Designing a minibinder against a Rhizobium DUF3768 protein

The binder covered a broad surface of the target, a DUF3768 domain-containing protein from Rhizobium. It ran from a hydrophobic helix face, across an exposed strand and the neighboring sheet, to loops rich in acidic and aromatic residues.

Target sequence: MRSLAMTSANHQEEAVDKAATIRTLNDTFRRNPTAGRVVITPAVSALPHDQRLALLMAVVGFDNFNAGDDPYNEHDFGAIEQDGVSYFWKIDYYDHDYDMASPDPANPHVTRRVLTIMRADEY

Starting binder, 66 residues: ERLYFELTPDGELVELNPEELPDDAIIIEVAARPRPPHPPLPPDPSDPESAREAYRARKAAEEAAR

This is the structural model for those sequences.
């Protein structure tokens, strides 16, 4: 027999769980992006090898989120300062054709994630 | 052009030989910034997720207007 407390909690947690689900999917993808697409712009690609690698690793390990840049706590955007230059990374949520917005970014079966790393002035 | 990496358990990226890639290689494309996705479905004011959808739509529209 299931407790009444478990049944009541499911409805209240659904809205909170959707936000946390998106954040978890984004963090998982960014930290090892084998299940989507990663794009770097030509300007980022042209960085010296050590600087390019450091930038990629800074994105993978990024944890400096704040309400100004991340108002919904989705972990879909971040800014990195490196060697006096500002860079952005961003996760966008596409449908499976990479054209329309995903119908539900919390559902990986209908979402194609693209992580883009660029100079801030390319945003 | 593509670059290929694996992520070690210690959190280091190691560039891979494109001739011998594991199944779980990270593939990085070098390309112009992708166009942002078209805006999502219209917001539903009774659903908190609709506010997040409206935020994403505003960001996408702002980028498309540049």
């Amino acid at each position: 027999m299931r407790s009444l407390a478990m049944t009541s909690a499911n409805h209240q947690e659904e809205a909170v769980d959707k936000a946390a689900t998106i954040r978890t999917l984004n963090d998982t993808f960014r930290r090892n992006p084998t299940a989507g697409r990663v794009v770097i712009t030509p300007a980022v690609s042209a960085l010296p090898h050590d600087q390019r690698l450091a930038l990629l690793m800074a994105v993978v390990g990024f944890d400096n989120f704040n309400a100004g840049d991340d108002p919904y706590n989705e972990h879909d955007f971040g800014a990195i300062e490196q060697d006096g230059v500002s860079y952005f990374w961003k996760i966008d949520y596409y449908d499976h054709d990479y054209d329309m917005a995903s119908p539900d970014p919390a559902n990986p079966h209908v979402t194609r994630r693209v992580l883009t790393i660029m100079r801030a002035d390319e945003y | 052009e593509r670059l290929y990496f694996e992520l070690t358990p210690d959190g280091e990226l190691v560039e891979l030989n494109p001739e011998e890639l594991p199944d779980d290689a990270i593939i990085i494309e070098v390309a112009a910034r992708p166009r942002p996705p078209h805006p999502p479905l219209p917001p539903d004011p009774s659903d908190p997720e609709s506010a997040r959808e409206a935020y994403r739509a505003r960001k996408a529209a702002e980028e498309a207007a540049r």

The binder's first two strands lay against the target's helix around Leu56, and its third strand paired with the target's Val38 and Ile40. A proline-rich loop then passed the target's Tyr94, and a helix reached the target's Asp76. All structures and binding effects described here were predicted by computation, and none was measured. Each round applied one or more edits to the running best, initially the starting binder.

1. R35P came out plainly behind in the prediction. In the binder's loop, the backbone of Arg35 had hydrogen-bonded to the target's Tyr94, whereas proline rested against the target's Thr116. Neighboring Arg33 also lost the target's Met118 and Tyr123. Proline has no backbone NH and restricts the chain, either of which may have disturbed the loop's fit.

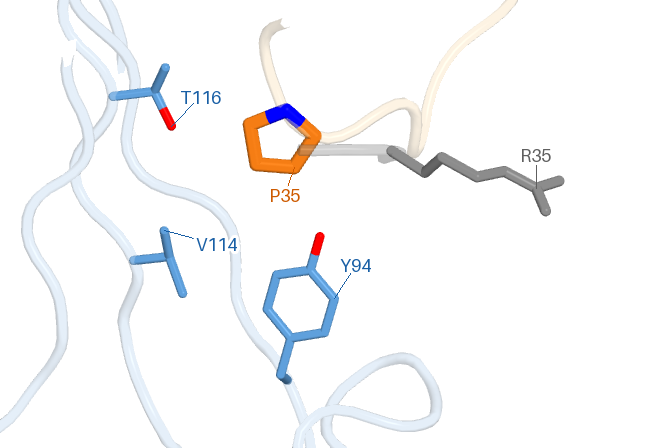
R35P beside the target's Tyr94, Val114 and Thr116, with the old side chain in gray, the new one in orange and target residues in blue. Each close-up shows one of several predicted models, with close polar atoms joined by dashes; the text counts only contacts that most of the models share.

2. L7E, A25I and E29Q together had a large negative predicted effect, and the complex could not be placed reliably. The binder's Leu7 had contacted the target's Asn32, Ala25 had grazed its Thr34, and Glu29 had formed a salt bridge with its Arg37. Adding one charge and removing another could both have mattered, but the edits were not separated.

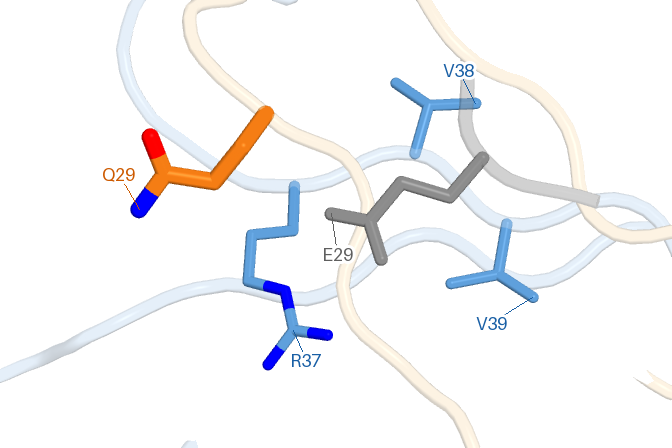
E29Q near the target's Arg37, Val38 and Val39, with the variant laid onto the earlier design's pose.

3. L7M, A32R and E49K left the prediction about level. Met7 reached the target's Val60 instead of Asn32, and Arg32, like the alanine before it, only brushed the target's Val39 and Pro42. In the binder's helix, Lys49 gained contact and a backbone hydrogen bond with the target's Tyr72. However, the binder moved and its Leu13 left the target's Leu53, perhaps offsetting the gains. The edits were not kept.

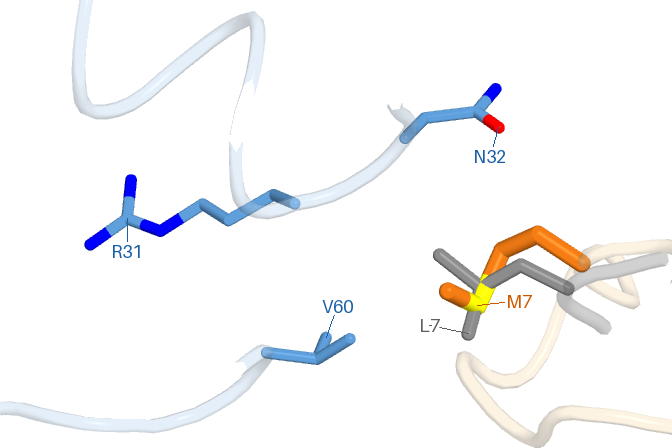
L7M with the target's Arg31, Asn32 and Val60.

4. With E12Y and E15Y, the design came out far behind in the prediction and had no dependable placement. Both glutamates sat on the binder's second strand, Glu12 just reaching the target's Met57 and Glu15 its His49 and Arg52. Such faint contacts did not explain so large a loss.

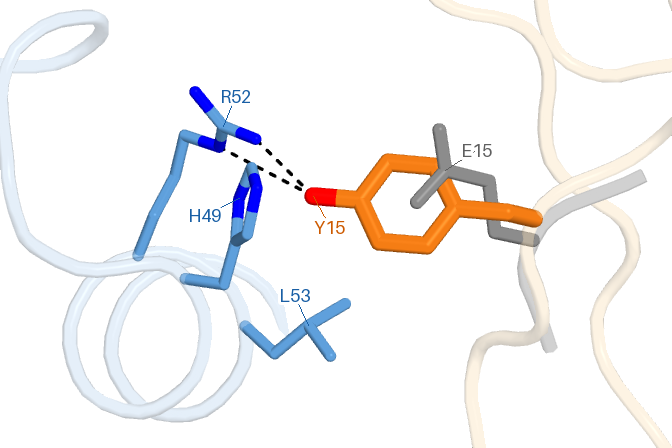
E15Y near the target's His49, Arg52 and Leu53.

5. A25F, E49R and R66H made no appreciable difference to the prediction. Arg49 formed a salt bridge with the target's Glu74, where the binder's glutamate had held no lasting contact. Phe25 still only skimmed the target's Thr34, and position 66 stayed unengaged. The new charge pair suited this acidic loop but brought the set no net gain, and the starting binder remained the running best.

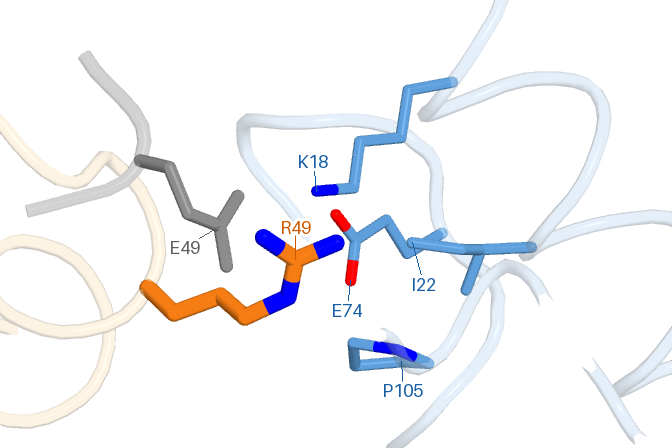
E49R with the target's Lys18, Ile22, Glu74 and Pro105, with the old binder laid onto the new pose.

6. The predicted effect of L13V and I26M was strongly negative, leaving the binding arrangement uncertain. The binder's Leu13 had nestled among Leu53, Leu56 and Met57 on the target's helix, and Ile26 had rested on the target's Pro33. A shorter valine and a more flexible methionine may have loosened these hydrophobic contacts, though neither was tested alone.

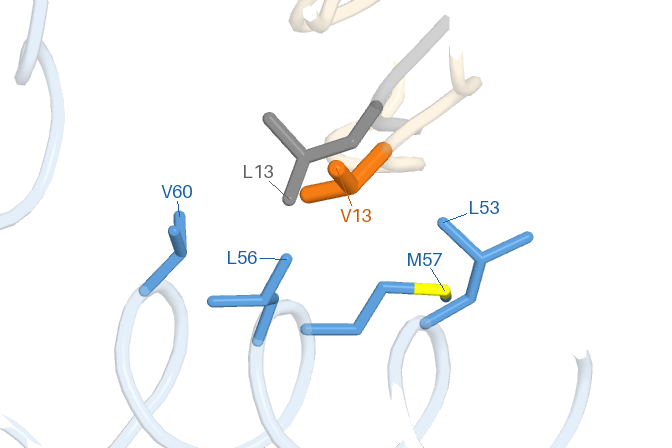
L13V facing the target's Leu53, Leu56, Met57 and Val60.

7. E29S and R58Y came out plainly ahead in the prediction and became the running best. Ser29 gave up the salt bridge to the target's Arg37 but kept the backbone hydrogen bonds to its Val38 and Ile40, so that bridge was evidently dispensable here. Tyr58 leaned on the target's Lys90, whereas arginine had found no stable partner. The binder's helix also gained contacts with the target's Asp69, Asp76 and Tyr123. Closer seating of the helix was a plausible cause, although neither edit was isolated.

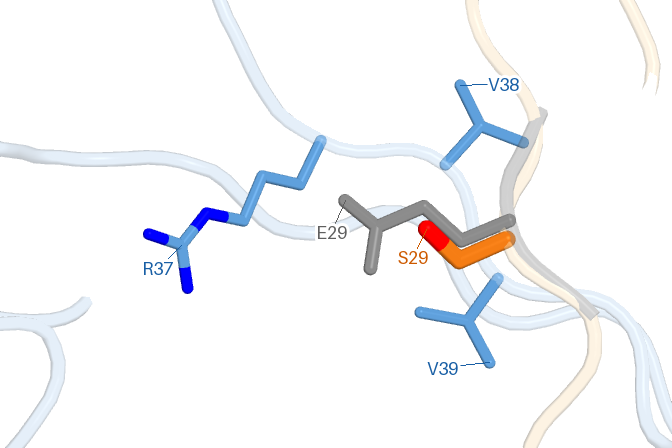
E29S beside the target's Arg37, Val38 and Val39.

8. For L3F, S29E and Y55W, the predicted effect was clearly positive, and all three were carried forward. Phe3 kept leucine's contact with the target's Arg52 and also reached its Ile40, while Glu29 restored the salt bridge to the target's Arg37. Trp55 traded tyrosine's hydrogen bond with the target's Asp76 for one to the backbone of its Asp69. It lay against that residue as well as the target's Asp76, Phe77, Lys90 and Tyr123, although the binder's Tyr58 lost its contact with Lys90. The larger rings probably filled their sites better, but the credit belonged to the set.

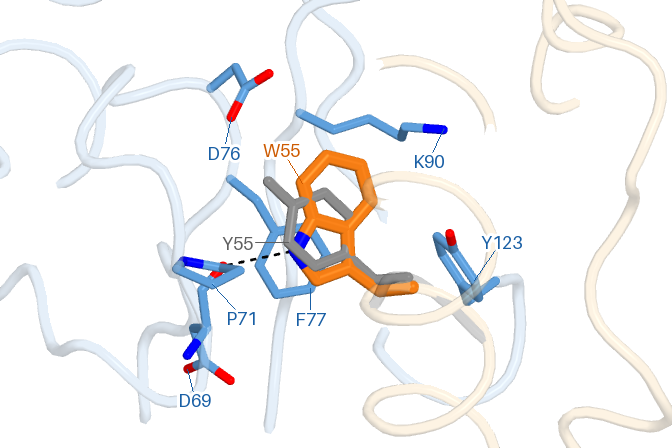
Y55W among the target's Asp69, Pro71, Asp76, Phe77, Lys90 and Tyr123.

9. I27Y, V30A and K59E put the design far behind in the prediction, with no trustworthy model of the complex. The binder's Ile27 had only grazed the target's Val38, but Val30 had fitted against its Ile40, Pro42 and Ser45. Lys59 had contacted the target's Tyr72 and formed salt bridges with its Glu74 and Asp76. Charge reversal beside those acids and lost bulk at position 30 were both credible causes.

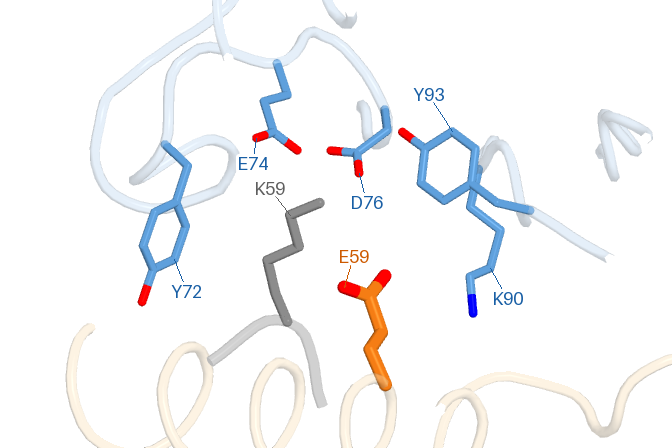
K59E near the target's Tyr72, Glu74 and Asp76, with the variant laid onto the earlier design's pose.

10. E1K, E29L and R66L had a large negative predicted effect, and the binder found no convincing position. Glu1 had been marginal, near the target's Ser45. Glu29 had paired with the target's Arg37, and Arg66 by now paired with its Glu74 and touched its Pro105. Leucine could sustain neither salt bridge. Since serine had been tolerated at position 29, losing that bridge alone was an unlikely explanation.

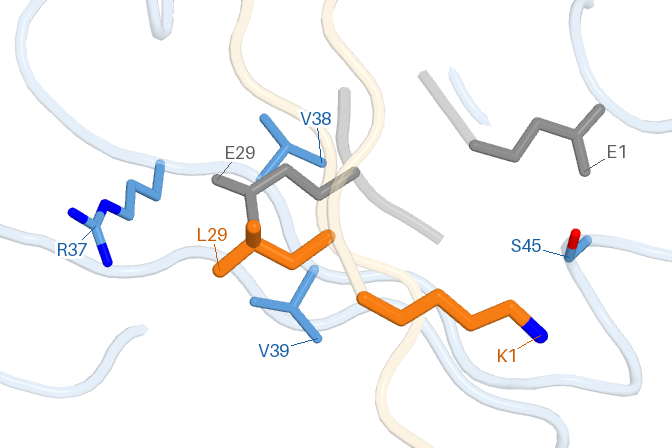
E29L and E1K with the target's Arg37, Val38, Val39 and Ser45.

11. A31V alone came out far behind in the prediction. Valine kept the backbone hydrogen bond to the target's Ile40 and added contact with its Val39. However, the binder's Pro34 lost that same Val39, Arg33 lost the target's Tyr123, and the Glu29 salt bridge broke. The branched side chain seemed to crowd the end of the paired strand and displace its neighbors.

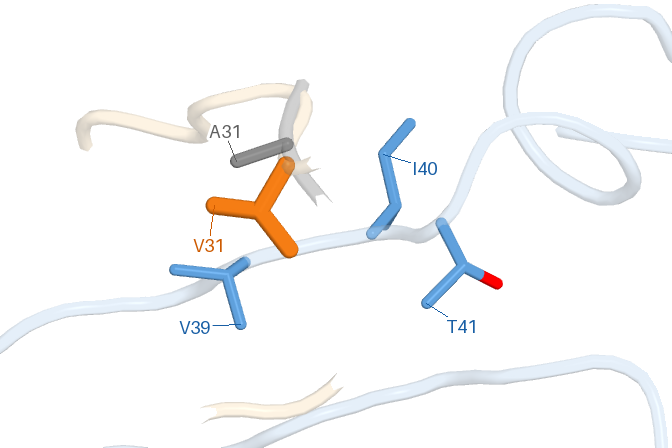
A31V against the target's Val39, Ile40 and Thr41.

12. The prediction for R33I and E63L was strongly negative. The binder's Arg33 had lain across the target's Met118 and Tyr123, whereas isoleucine met its Val39 and Thr41 and made a backbone hydrogen bond with its Ile40. Leu63 kept contact with the target's Tyr72 and removed a like charge near its Glu74. The binder moved, however, pulling Leu13 off the target's Leu53 and Leu56, and Ile26 off its Pro33. Those hydrophobic losses probably outweighed the new contacts.

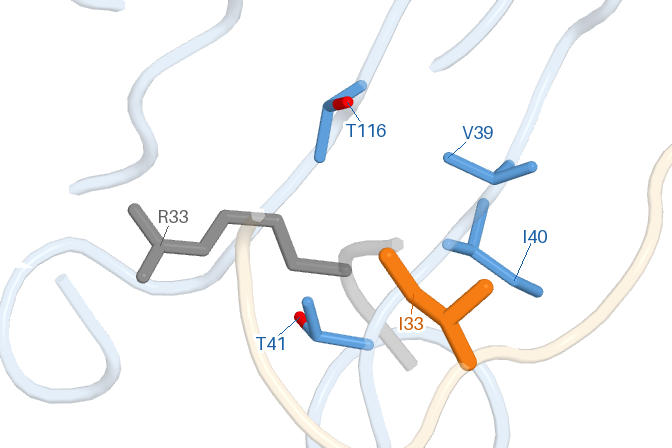
R33I with the target's Val39, Ile40, Thr41 and Thr116, with the old binder laid onto the new pose.

13. P40I came out plainly ahead in the prediction and joined the running best. This loop proline had made no consistent contact, and isoleucine only brushed the target's Tyr123. Elsewhere, the binder's Tyr58 gained a hydrogen bond to the target's Asp92, and Glu62 replaced Pro37 against the target's Tyr93. The benefit may have been indirect, with a less constrained loop letting the helix settle.

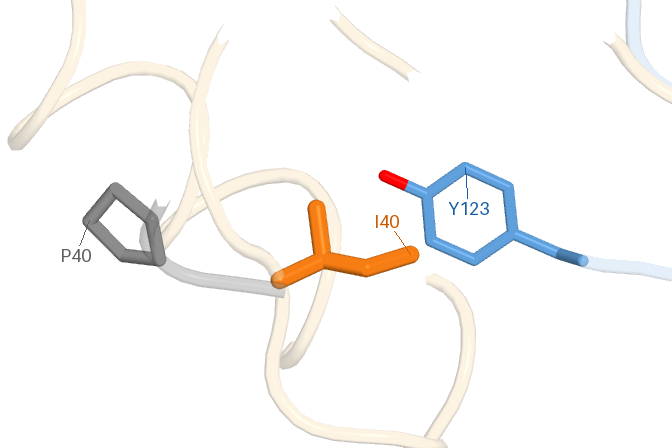
P40I near the target's Tyr123.

14. R35P, this time with E63H, had a large negative predicted effect. Pro35 again lacked the backbone hydrogen bond to the target's Tyr94, lying instead on its Val39 and Thr116. His63 hydrogen-bonded to the target's Glu74. Meanwhile, the binder's Glu29, Val30 and Arg33 lost the target's Arg37, Pro42 and Met118, respectively. The resemblance to round 1 pointed toward the proline.

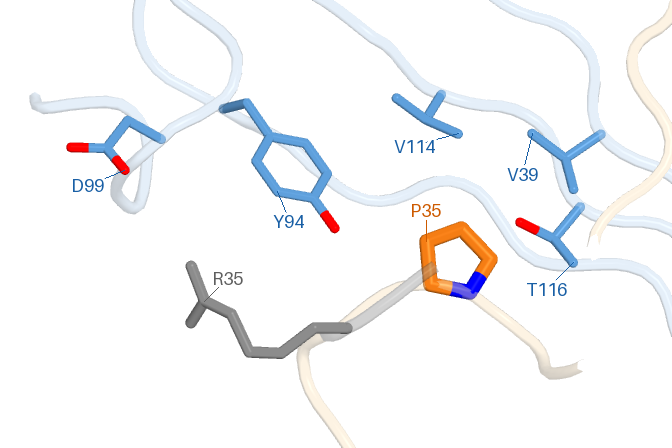
R35P with the target's Val39, Tyr94, Asp99, Val114 and Thr116.

15. E63H by itself was essentially neutral in the prediction and was not kept. Histidine stayed against the target's Tyr72 and replaced the like-charge approach to its Glu74 with a hydrogen bond, while the binder's Glu62 lost the target's Tyr93. Relieving that repulsion apparently bought little. The result also strengthened the case against R35P in the previous round.

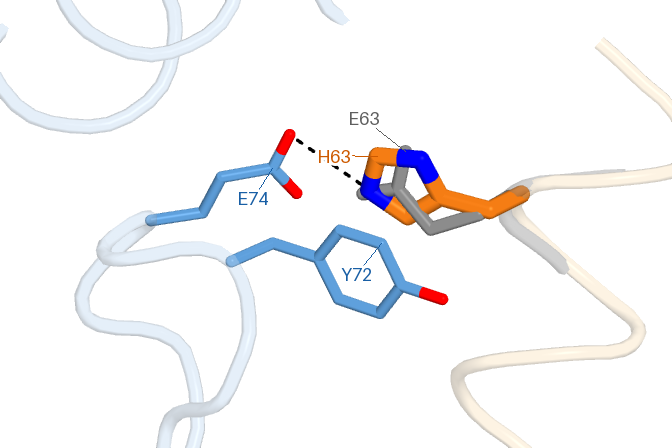
E63H beside the target's Tyr72 and Glu74.

16. E1L and A31S came out clearly behind in the prediction. Leu1, like glutamate, scarcely reached the target's Ser45, and Ser31 kept the backbone bond to its Ile40. Yet the binder's Val30, Arg33 and Trp55 lost the target's Pro42, Met118 and Tyr123, respectively. Given round 11, a side chain larger than alanine at position 31 was the likelier cause, though it was not isolated here.

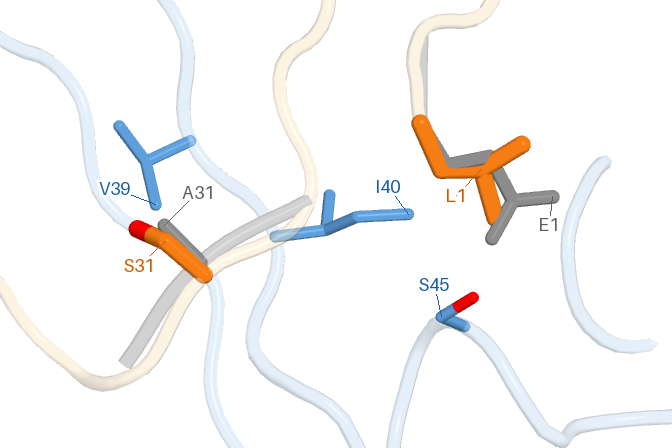
A31S and E1L with the target's Val39, Ile40 and Ser45.

17. E1D left the prediction effectively unchanged, so glutamate stayed. The shorter aspartate lost the faint contact with the target's Ser45, suggesting that this touch at the binder's terminus contributed little.

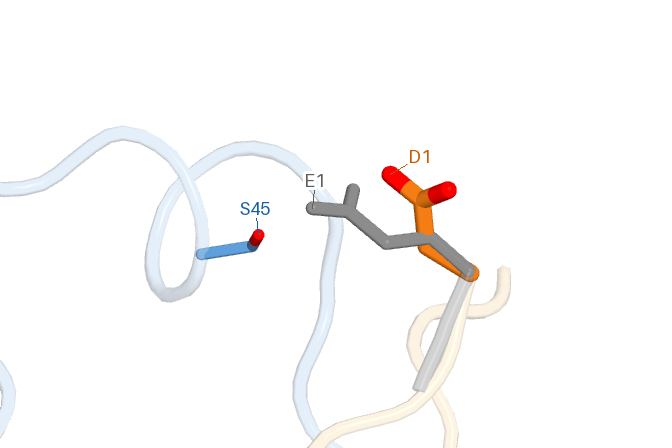
E1D near the target's Ser45.

18. V30P had a strongly negative predicted effect. Valine had contacted the target's Ile40, Pro42 and Ser45, but proline retained only Ile40. The binder's Glu29 also lost its salt bridge, and Arg33 left the target's Met118. Proline suits strands poorly, and it probably distorted this one while covering less of the target.

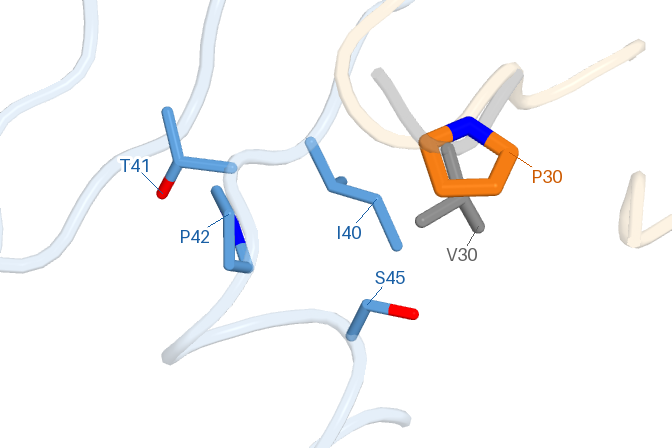
V30P facing the target's Ile40, Thr41, Pro42 and Ser45.

19. With A54R and W55I, the design came out plainly behind in the prediction. Arg54 kept alanine's contact with the target's Tyr123 and added a hydrogen bond to its backbone. Ile55 touched the target's Phe77, Phe88 and Tyr123, but gave up tryptophan's contacts with Asp69, Asp76 and Lys90, including the hydrogen bond. The binder's Tyr58 also lost its bond to the target's Asp92. Isoleucine seemed too small and nonpolar for this mixed pocket, although Arg54 may have contributed.

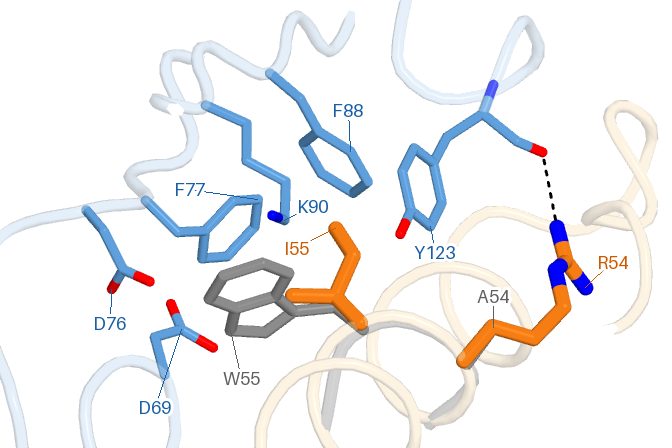
W55I and A54R among the target's Asp69, Asp76, Phe77, Phe88, Lys90 and Tyr123.

The best design overall came from round 13 and carried L3F, P40I, Y55W and R58Y, with Glu29 restored. It came out far ahead of the start in the prediction, and its interface was modelled with confidence.

Final binder: ERFYFELTPDGELVELNPEELPDDAIIIEVAARPRPPHPILPPDPSDPESAREAWRAYKAAEEAAR

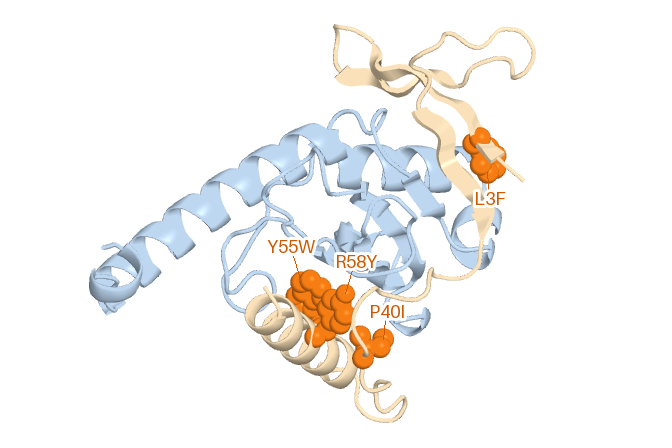
The whole final complex, with the target in pale blue, the binder in pale orange and side chains that differ from the start as orange spheres.

Overall, the predictions favored an undistorted binder strand paired with the target's Val38 and Ile40, with valine at binder position 30 and a small alanine at 31. Position 29 accepted serine or glutamate, the latter pairing with the target's Arg37. Hydrophobic side chains at binder positions 3, 5, 13, 26 and 28 covered the target from Pro33 and Ile40 to the helix around Leu56. In the loop, the favored designs kept Arg33 against the target's Met118 and Tyr123 and a backbone hydrogen bond from position 35 to its Tyr94, and isoleucine was preferred to proline at binder position 40.

On the binder's helix, the predictions favored a large aromatic able to donate a hydrogen bond at 55, tyrosine at 58, and a positive charge at 59 facing the target's Glu74 and Asp76. These preferences rested on grouped edits and were less certain. The clearest things to avoid were proline at 30 or 35 and added bulk at 31, while shortening Leu13 and reversing the charge at 59 remained suspect. Extra polar contacts from positions 49 and 63 brought no predicted gain, and new contacts were a poor trade whenever the paired strand and adjoining loop slipped.